Biochemist: What are we starting from?

The target, a virulence factor domain-containing protein: MINIKIMYWKEIPVQILVEDSCIKRSVELDQRFQQAVDSIAMFDGSMGTDAYLDGWQWIESKSNMTLEIAIDKLTKYYNEGVPDNFVSNIRDQIKNGSRNESPGSIEKWINHDKPI

The starting nanobody, numbered sequentially along its chain: QVQLVESGGGVVQPGRSLRLSCAASGSIESFFLMGWYRQAPGKQRELVASIFGGYSYKNYADSVKGRFTISRDNSKNTMYLQMNSLKPEDTAVYYCYALDPFGPENPPQLRVSYWGQGTQVTVSS

Computed backbone of the complex, before any changes:
């Protein structure tokens, strides 16, 4: 049994953390996710304010996968699954008032089942 | 528990450079995000620069882009802010911060885990 933490800035995933009682491992998602945080934080007015730091959170879950399998499946899920235009989609949602800032909200754009 | 200590502040003339350091009392390798805030008298605190754990990804406030460079050295447990072409409007107390998702048990929402005490930078003729 492992703990899995997915680090988000608002709805944007950036990092996968896995741990048990003995081992801690972390993997950053593709750089485009951290760049997306920067772009959206500038667009929504969070950049340079306390709102930027307040946007960071993780979502924890448990799994029977091994640490290495969980990392491999989750990084592929996000890196390969999140559409190239997801930043533009978030900007459009901000403009039309439909943005869901909650972790997990952009996963509906991924065509694969979440491994956890 | 990790402590962050800033150094390298001082009084300089416009157009000169300073290098700030943020030394940690322990390993920074697990820190997801580190960065710098600054606060001038009578102004709200502003984010200056951030660096993510991968070393290559960095972001900057528009007011400092092209002049400031953030970096970190995990072997020395230290983060740096190179400040070139300094201007009077850069005058502020500079604070380093860090997010450590493996740090002491916290509420489900992650918050800034550690703050430094601050170092004064004054740019004046």
């Amino acid at each position: 049994m492992i703990n899995i933490k997915i680090m988000y800035w608002k709805e944007i995933p950036v990092q996968i953390l896995v741990e048990d009682s003995c081992i801690k491992r972390s993997v950053e998602l593709d750089q485009r996710f951290q760049q997306a945080v920067d772009s959206i934080a500038m667009f929504d007015g969070s950049m340079g304010t306390d709102a930027y730091l307040d946007g960071w959170q993780w979502i924890e879950s448990k799994s029977n996968m091994t640490l290495e399998i969980a990392i491999d499946k989750l990084t592929k899920y996000y890196n390969e699954g999140v559409p190239d235009n997801f930043v533009s989609n978030i900007r459009d949602q901000i403009k039309n008032g439909s943005r869901n800032e909650s972790p997990g909200s952009i996963e509906k754009w991924i065509n694969h089942d979440k491994p956890i | 528990q990790v402590q962050l200590v800033e150094s390298g502040g001082g009084v300089v003339q416009p157009g000169r450079s300073l290098r700030l350091s943020c030394a940690a009392s322990g390993s920074i390798e697990s820190f997801f995000l580190m960065g710098w805030y600054r606060q001038a008298p009578g102004k709200q605190r502003e984010l200056v620069a951030s660096i993510f754990g991968g070393y290559s990804y960095k972001n900057y406030a528009d007011s400092v882009k092209g002049r400031f460079t953030i970096s970190r050295d995990n072997s020395k447990n230290t983060m740096y802010l190179q400040m070139n072409s300094l201007k009077p409007e850069d005058t502020a107390v500079y604070y380093c911060y860090a997010l450590d998702p493996f740090g002491p048990e916290n509420p489900p929402q992650l918050r800034v885990s550690y703050w430094g005490q601050g170092t004064q930078v004054t740019v004046s003729s």

Structural biologist: Every structure and every gain, loss or tie here is a computational estimate, not a measurement. Binder Phe32, Leu33, Phe52 and Leu99 surround target Trp56. CDR2 lies against the target helix bearing Gln34 and Asp38, while CDR3 reaches the strands around target Leu17. Framework residues help cover target Leu53.

Biochemist: The first trial combines p.Phe52Trp, p.Tyr55Arg and p.Tyr57Asn in CDR2. Phe52 touches target Gln34 and Trp56, Tyr57 lines the helix, and Tyr55 has no stable partner. Any binding benefit?

Structural biologist: None. It's a large predicted liability, with no reliable pose. Losing two tyrosine rings may leave CDR2 poorly supported.

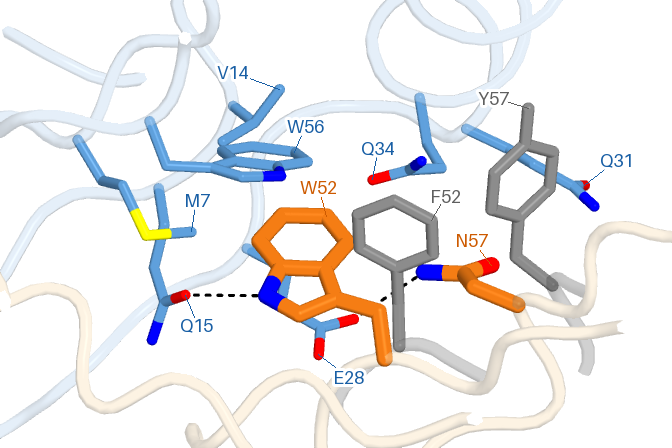
Changes p.Phe52Trp and p.Tyr57Asn near target Gln34 and Trp56, with old side chains gray, new ones orange and target residues blue. Here and below, any dashes link polar atoms that lie close in one sampled model; a bond that most other predictions lack is treated as absent in the text.

Biochemist: Would p.Phe52Trp disrupt binding if paired with p.Ser113Ile, at a CDR3 serine with no lasting contact?

Structural biologist: No, predicted binding looks undisturbed. Trp52 adds target Val37 and Ile113 reaches target Leu53, but CDR3 loses contacts elsewhere, perhaps cancelling the gain. The starting design remains the current lead.

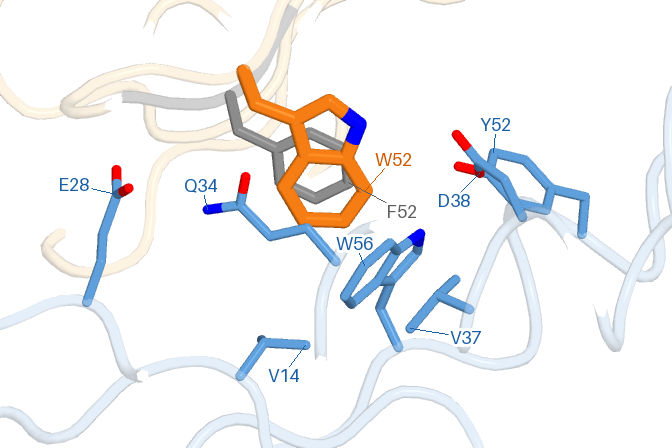
Change p.Phe52Trp among target Gln34, Val37 and Trp56.

Biochemist: Ser50 in CDR2 grazes target Tyr52, and Phe102 in CDR3 rests on target Leu17, Glu19 and Lys24. What is the expected outcome of p.Ser50Gly with p.Phe102Trp?

Structural biologist: Probably improved binding, and this becomes the current lead. Trp102 keeps the same partners, Gly50 has none, and binder Leu47 gains a backbone hydrogen bond to target Gly48. The broader ring may cover the strands better, or glycine may allow a closer approach.

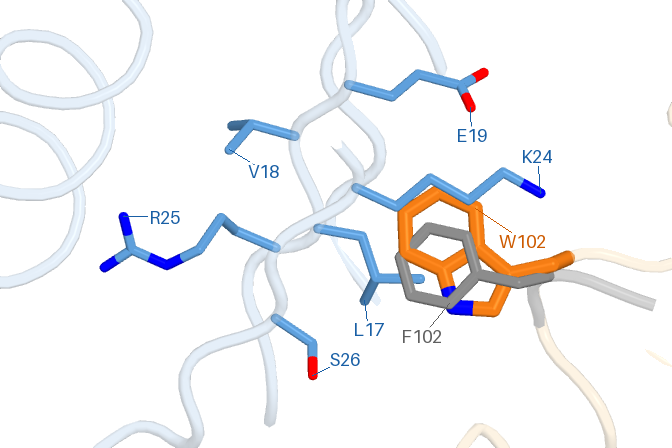
Change p.Phe102Trp against target Leu17, Glu19 and Lys24.

Biochemist: Any benefit from p.Gly53Asn and p.Leu110Phe? Gly53 in CDR2 brushes target Glu28, and Leu110 in CDR3 contacts target Met7, Trp56 and Gln57.

Structural biologist: None, it's a predicted liability. Asn53 adds nothing, Phe110 moves to target Leu53, and binder Pro101 and Trp102 change partners. The ring may not fit the leucine's site.

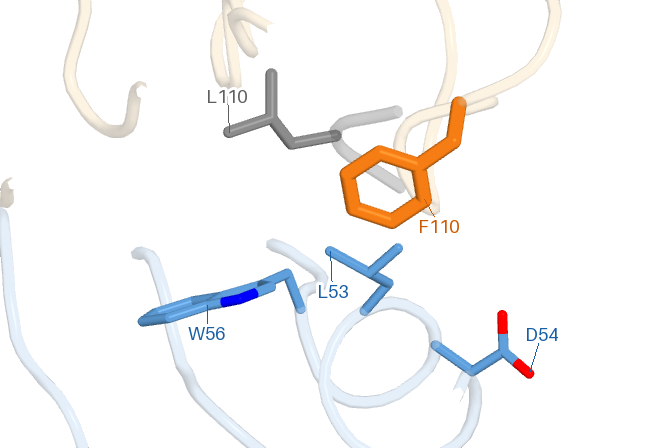
Change p.Leu110Phe near target Leu53 and Trp56, with the old binder overlaid on the new pose.

Biochemist: Would p.Leu33Val in CDR1 with p.Leu110Ile disrupt binding? Both leucines touch target Trp56.

Structural biologist: Yes, severely in the prediction, with no dependable pose. Both replacements branch nearer the backbone, so shape may matter as much as hydrophobicity here.

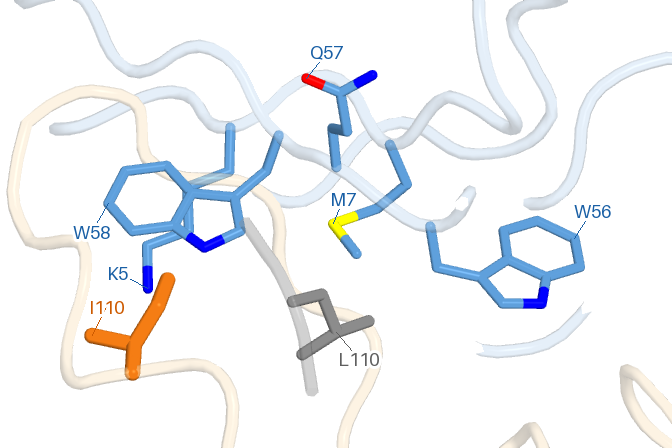
Change p.Leu110Ile near target Met7 and Trp56, overlaid on the earlier pose.

Biochemist: What should we expect from p.Gly53Tyr and p.Val112Leu? Gly53 skims target Glu28, and Val112 in CDR3 skims target Leu53.

Structural biologist: Probably diminished binding. Tyr53 only grazes target Gln15 and Glu28, Leu112 finds no steady partner, and the hydrogen bond to target Gly48 goes. The added bulk seems to buy no useful packing.

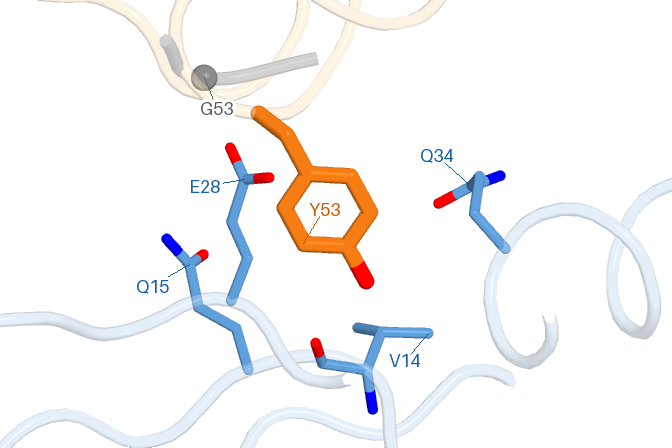
Change p.Gly53Tyr near target Gln15 and Glu28.

Biochemist: Any benefit from p.Gly50Ser, p.Pro101Lys and p.Trp102Tyr? Gly50 is free, Pro101 contacts target Lys5, Met7 and Leu17, and Trp102 covers the strands.

Structural biologist: None. The predicted loss is large and the pose uncertain. Lysine removes proline's rigidity and puts charge beside target Lys5, which could unsettle the loop.

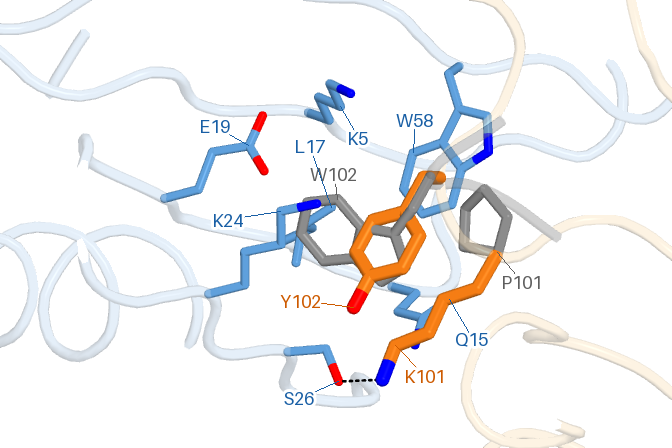
Changes p.Trp102Tyr and p.Pro101Lys near target Lys5, Leu17 and Lys24.

Biochemist: Would p.Phe52Gly, p.Tyr55Arg and p.Pro107Phe disrupt binding? Phe52 meets target Gln34 and Trp56, Tyr55 now hydrogen-bonds to target Glu28's backbone, and Pro107 in CDR3 has no regular contact.

Structural biologist: Yes, predicted binding is badly disrupted, and no convincing pose emerges. Glycine would leave a hollow beside target Trp56, though any of the three may contribute.

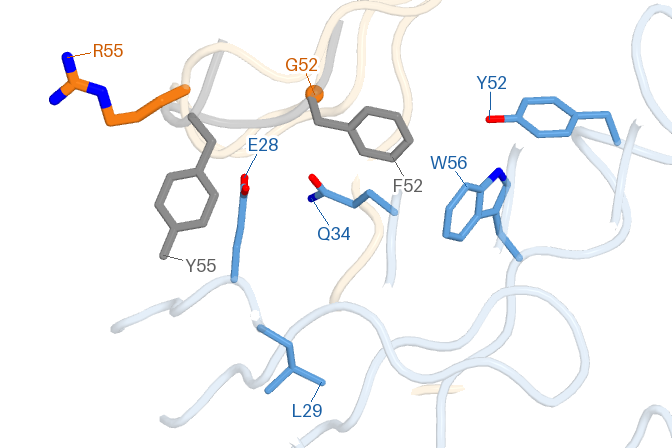
Changes p.Phe52Gly and p.Tyr55Arg near target Glu28 and Trp56, overlaid on the earlier pose.

Biochemist: What is expected of p.Phe52Ile, p.Tyr55Asn and p.Tyr57Ala? Those rings span target Trp56, Glu28 and the helix, where Tyr57 hydrogen-bonds to target Asp38.

Structural biologist: Probably weaker binding. The pose shifts: Ile52 keeps only target Trp56, Ala57 keeps only target Gln34, and Asn55 hardly engages. Binder Phe32 loses its packing too. Smaller side chains apparently cannot span this surface.

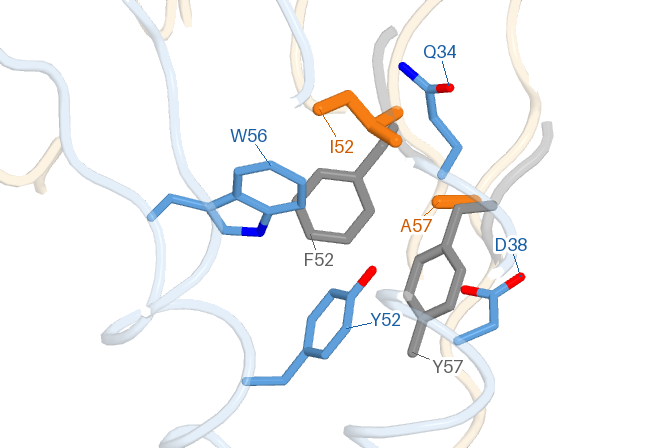
Changes p.Tyr57Ala and p.Phe52Ile near target Gln34 and Trp56, with the old binder overlaid on the new pose.

Biochemist: Any benefit from p.Gly53Tyr, p.Asn59Lys and p.Trp102Tyr? Gly53 is near target Glu28, Asn59 in CDR2 hydrogen-bonds to target Asp38 and Tyr52, and Trp102 lies over target Leu17.

Structural biologist: None, predicted binding falls. Lys59 forms a salt bridge with target Asp38, but the pose moves, Tyr102 leaves its patch and Tyr53 just brushes target Gln15. The charge pair seemingly cannot offset the lost packing.

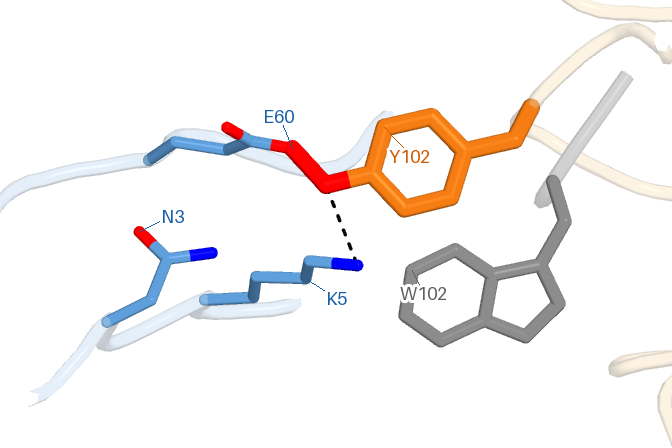
Change p.Trp102Tyr near target Lys5 and Glu60, with the old binder overlaid on the new pose.

Biochemist: Would p.Tyr55Gln, p.Asn59Tyr and p.Leu99Arg disrupt binding? The old residues contact target Glu28, Asp38 and Trp56, respectively.

Structural biologist: Yes, heavily in the model, which finds no credible pose. Burying arginine in the nonpolar cluster around target Trp56 is one plausible cause.

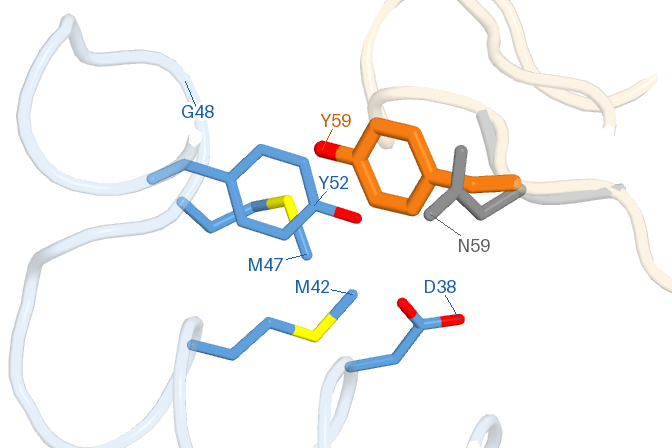
Change p.Asn59Tyr near target Asp38 and Tyr52, overlaid on the earlier pose.

Biochemist: What is the expected outcome of p.Phe52Val with p.Leu99Glu? Both old residues press against target Trp56.

Structural biologist: Probably greatly diminished binding, with no settled pose. Valine covers less, and a carboxylate is costly to bury against an aromatic ring.

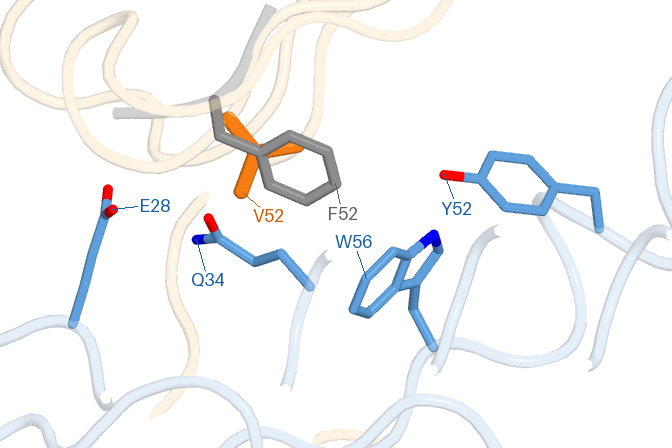
Change p.Phe52Val near target Gln34 and Trp56, overlaid on the earlier pose.

Biochemist: Any benefit from p.Phe32Tyr, p.Leu33Val and p.Phe52Thr? All three positions touch target Trp56, and Phe32 in CDR1 also meets target Val14 and Gln15.

Structural biologist: None. It's a major predicted liability, without a trustworthy pose. Two shorter side chains and extra hydroxyls probably weaken that same cluster.

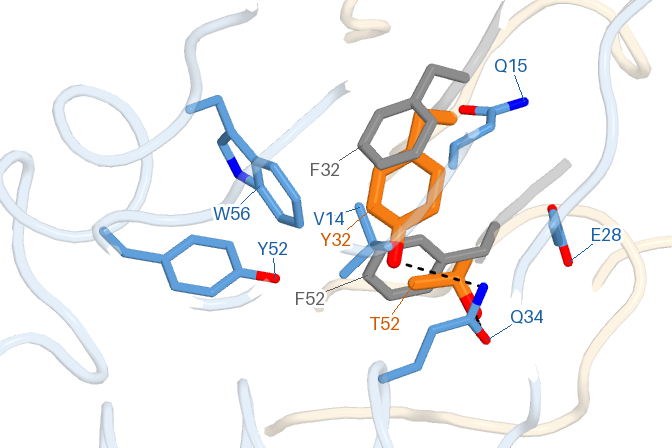
Changes p.Phe32Tyr and p.Phe52Thr around target Val14 and Trp56.

Biochemist: Would p.Leu33Tyr, p.Gly53Leu and p.Gly103Asn disrupt binding? Leu33 sits on target Trp56, while the glycines graze target Glu28 and Lys5, respectively.

Structural biologist: Yes, predicted binding drops sharply and the placement is unreliable. All three add bulk, so crowding or loop strain could be responsible.

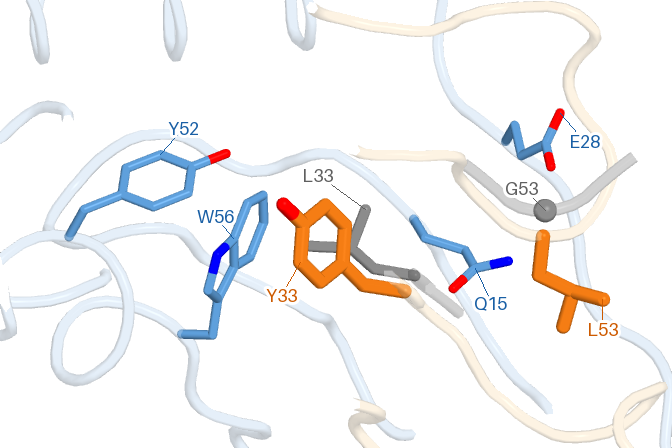
Changes p.Leu33Tyr and p.Gly53Leu near target Glu28 and Trp56.

Biochemist: What should we expect from p.Phe32Leu, p.Phe52Trp and p.Ser113Ile? Both phenylalanines flank target Trp56, and Ser113 has no steady partner.

Structural biologist: Probably improved binding, making this the current lead. Leu32 contacts target Glu28 and Trp56, and Ile113 meets target Leu53. Trp52 adds target Val14, Val37 and a hydrogen bond to target Asp38, although binder Tyr57 loses its own bond there.

The last two changes were neutral together earlier. Leucine may make room for the indole, but the background now includes Gly50 and Trp102, so Leu32 cannot take sole credit.

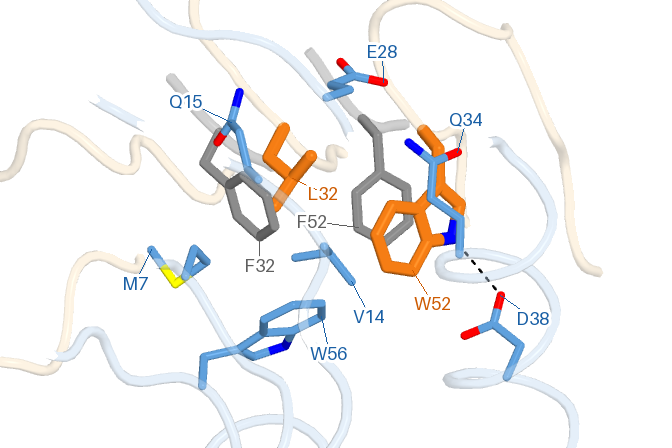
Changes p.Phe52Trp and p.Phe32Leu around target Val14, Asp38 and Trp56.

Biochemist: Any benefit from p.Tyr55Arg with p.Trp102Tyr? Tyr55 now lies along target Leu29 to Gln31, bonding to Leu29's backbone, and Trp102 spans target Leu17, Glu19 and Lys24 to Ser26.

Structural biologist: None, it's a large predicted liability. Arg55 merely grazes target Glu28 despite their opposite charges, and Tyr102 retains only target Leu17. Both sites seem to reward broad ring contact.

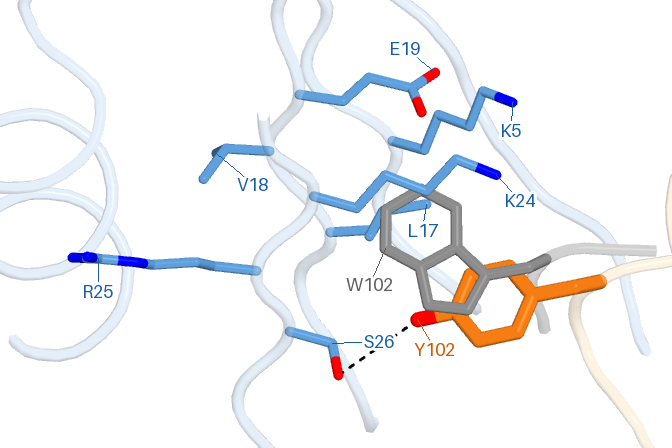
Change p.Trp102Tyr beside target Leu17, Glu19 and Lys24.

Biochemist: Would p.Leu33Ile, p.Tyr55Trp and p.Tyr97Phe disrupt binding? Leu33 touches target Tyr52 and Trp56, Tyr55 bonds to target Leu29, and Tyr97 in CDR3 rests on target Leu53.

Structural biologist: Yes, predicted binding weakens. Trp55 keeps the backbone bond and Phe97 keeps its contact, but Ile33 loses target Trp56, and binder Trp52 stops packing against target Asp38. A loosened central cluster may explain it.

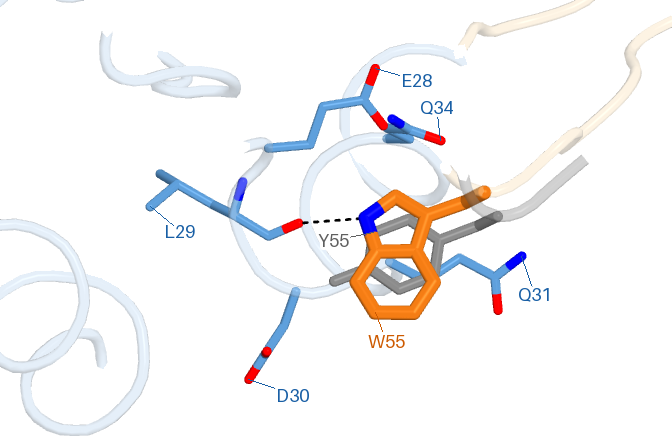
Change p.Tyr55Trp along target Glu28, Leu29 and Gln31.

Biochemist: Which design comes out best overall?

Structural biologist: The one carrying p.Phe32Leu, p.Ser50Gly, p.Phe52Trp, p.Phe102Trp and p.Ser113Ile. It is predicted to bind far better than the start, though confidence in its interface is moderate.

Its sequence: QVQLVESGGGVVQPGRSLRLSCAASGSIESFLLMGWYRQAPGKQRELVAGIWGGYSYKNYADSVKGRFTISRDNSKNTMYLQMNSLKPEDTAVYYCYALDPWGPENPPQLRVIYWGQGTQVTVSS

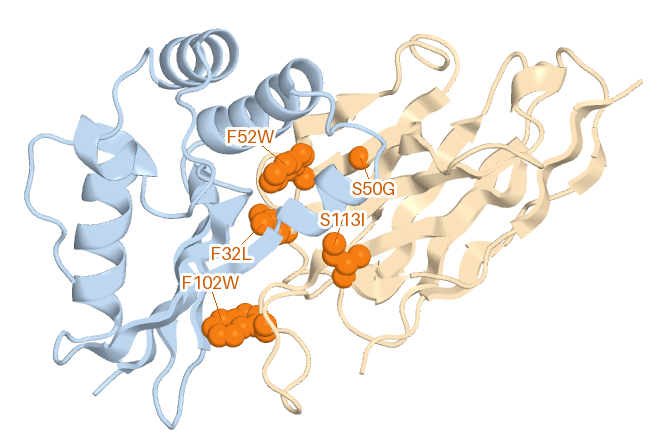
The whole final complex, with the target pale blue, the binder pale orange and side chains that differ from the start as orange spheres.

Biochemist: So what does this target want from a binder?

Structural biologist: The predictions favor a close-fitting hydrophobic cluster around target Trp56: leucines at binder positions 32, 33 and 99, and tryptophan at 52, which also bonds to target Asp38. They favor tyrosines at binder 55 and 57 along the target's loop and helix, and Pro101 with Trp102 over the strands at target Leu17. Binder Tyr37, Tyr97, Ile113 and Trp115 supply nonpolar cover for target Leu53.

The changes came in groups, so individual preferences are inferences. Still, the predictions favor keeping glycine at binder 53 and leucine at 110. They argue against shrinking position 52, placing charge at 99, replacing Leu33, or trading the rings at 55 and 57 for polar side chains or Trp102 for tyrosine.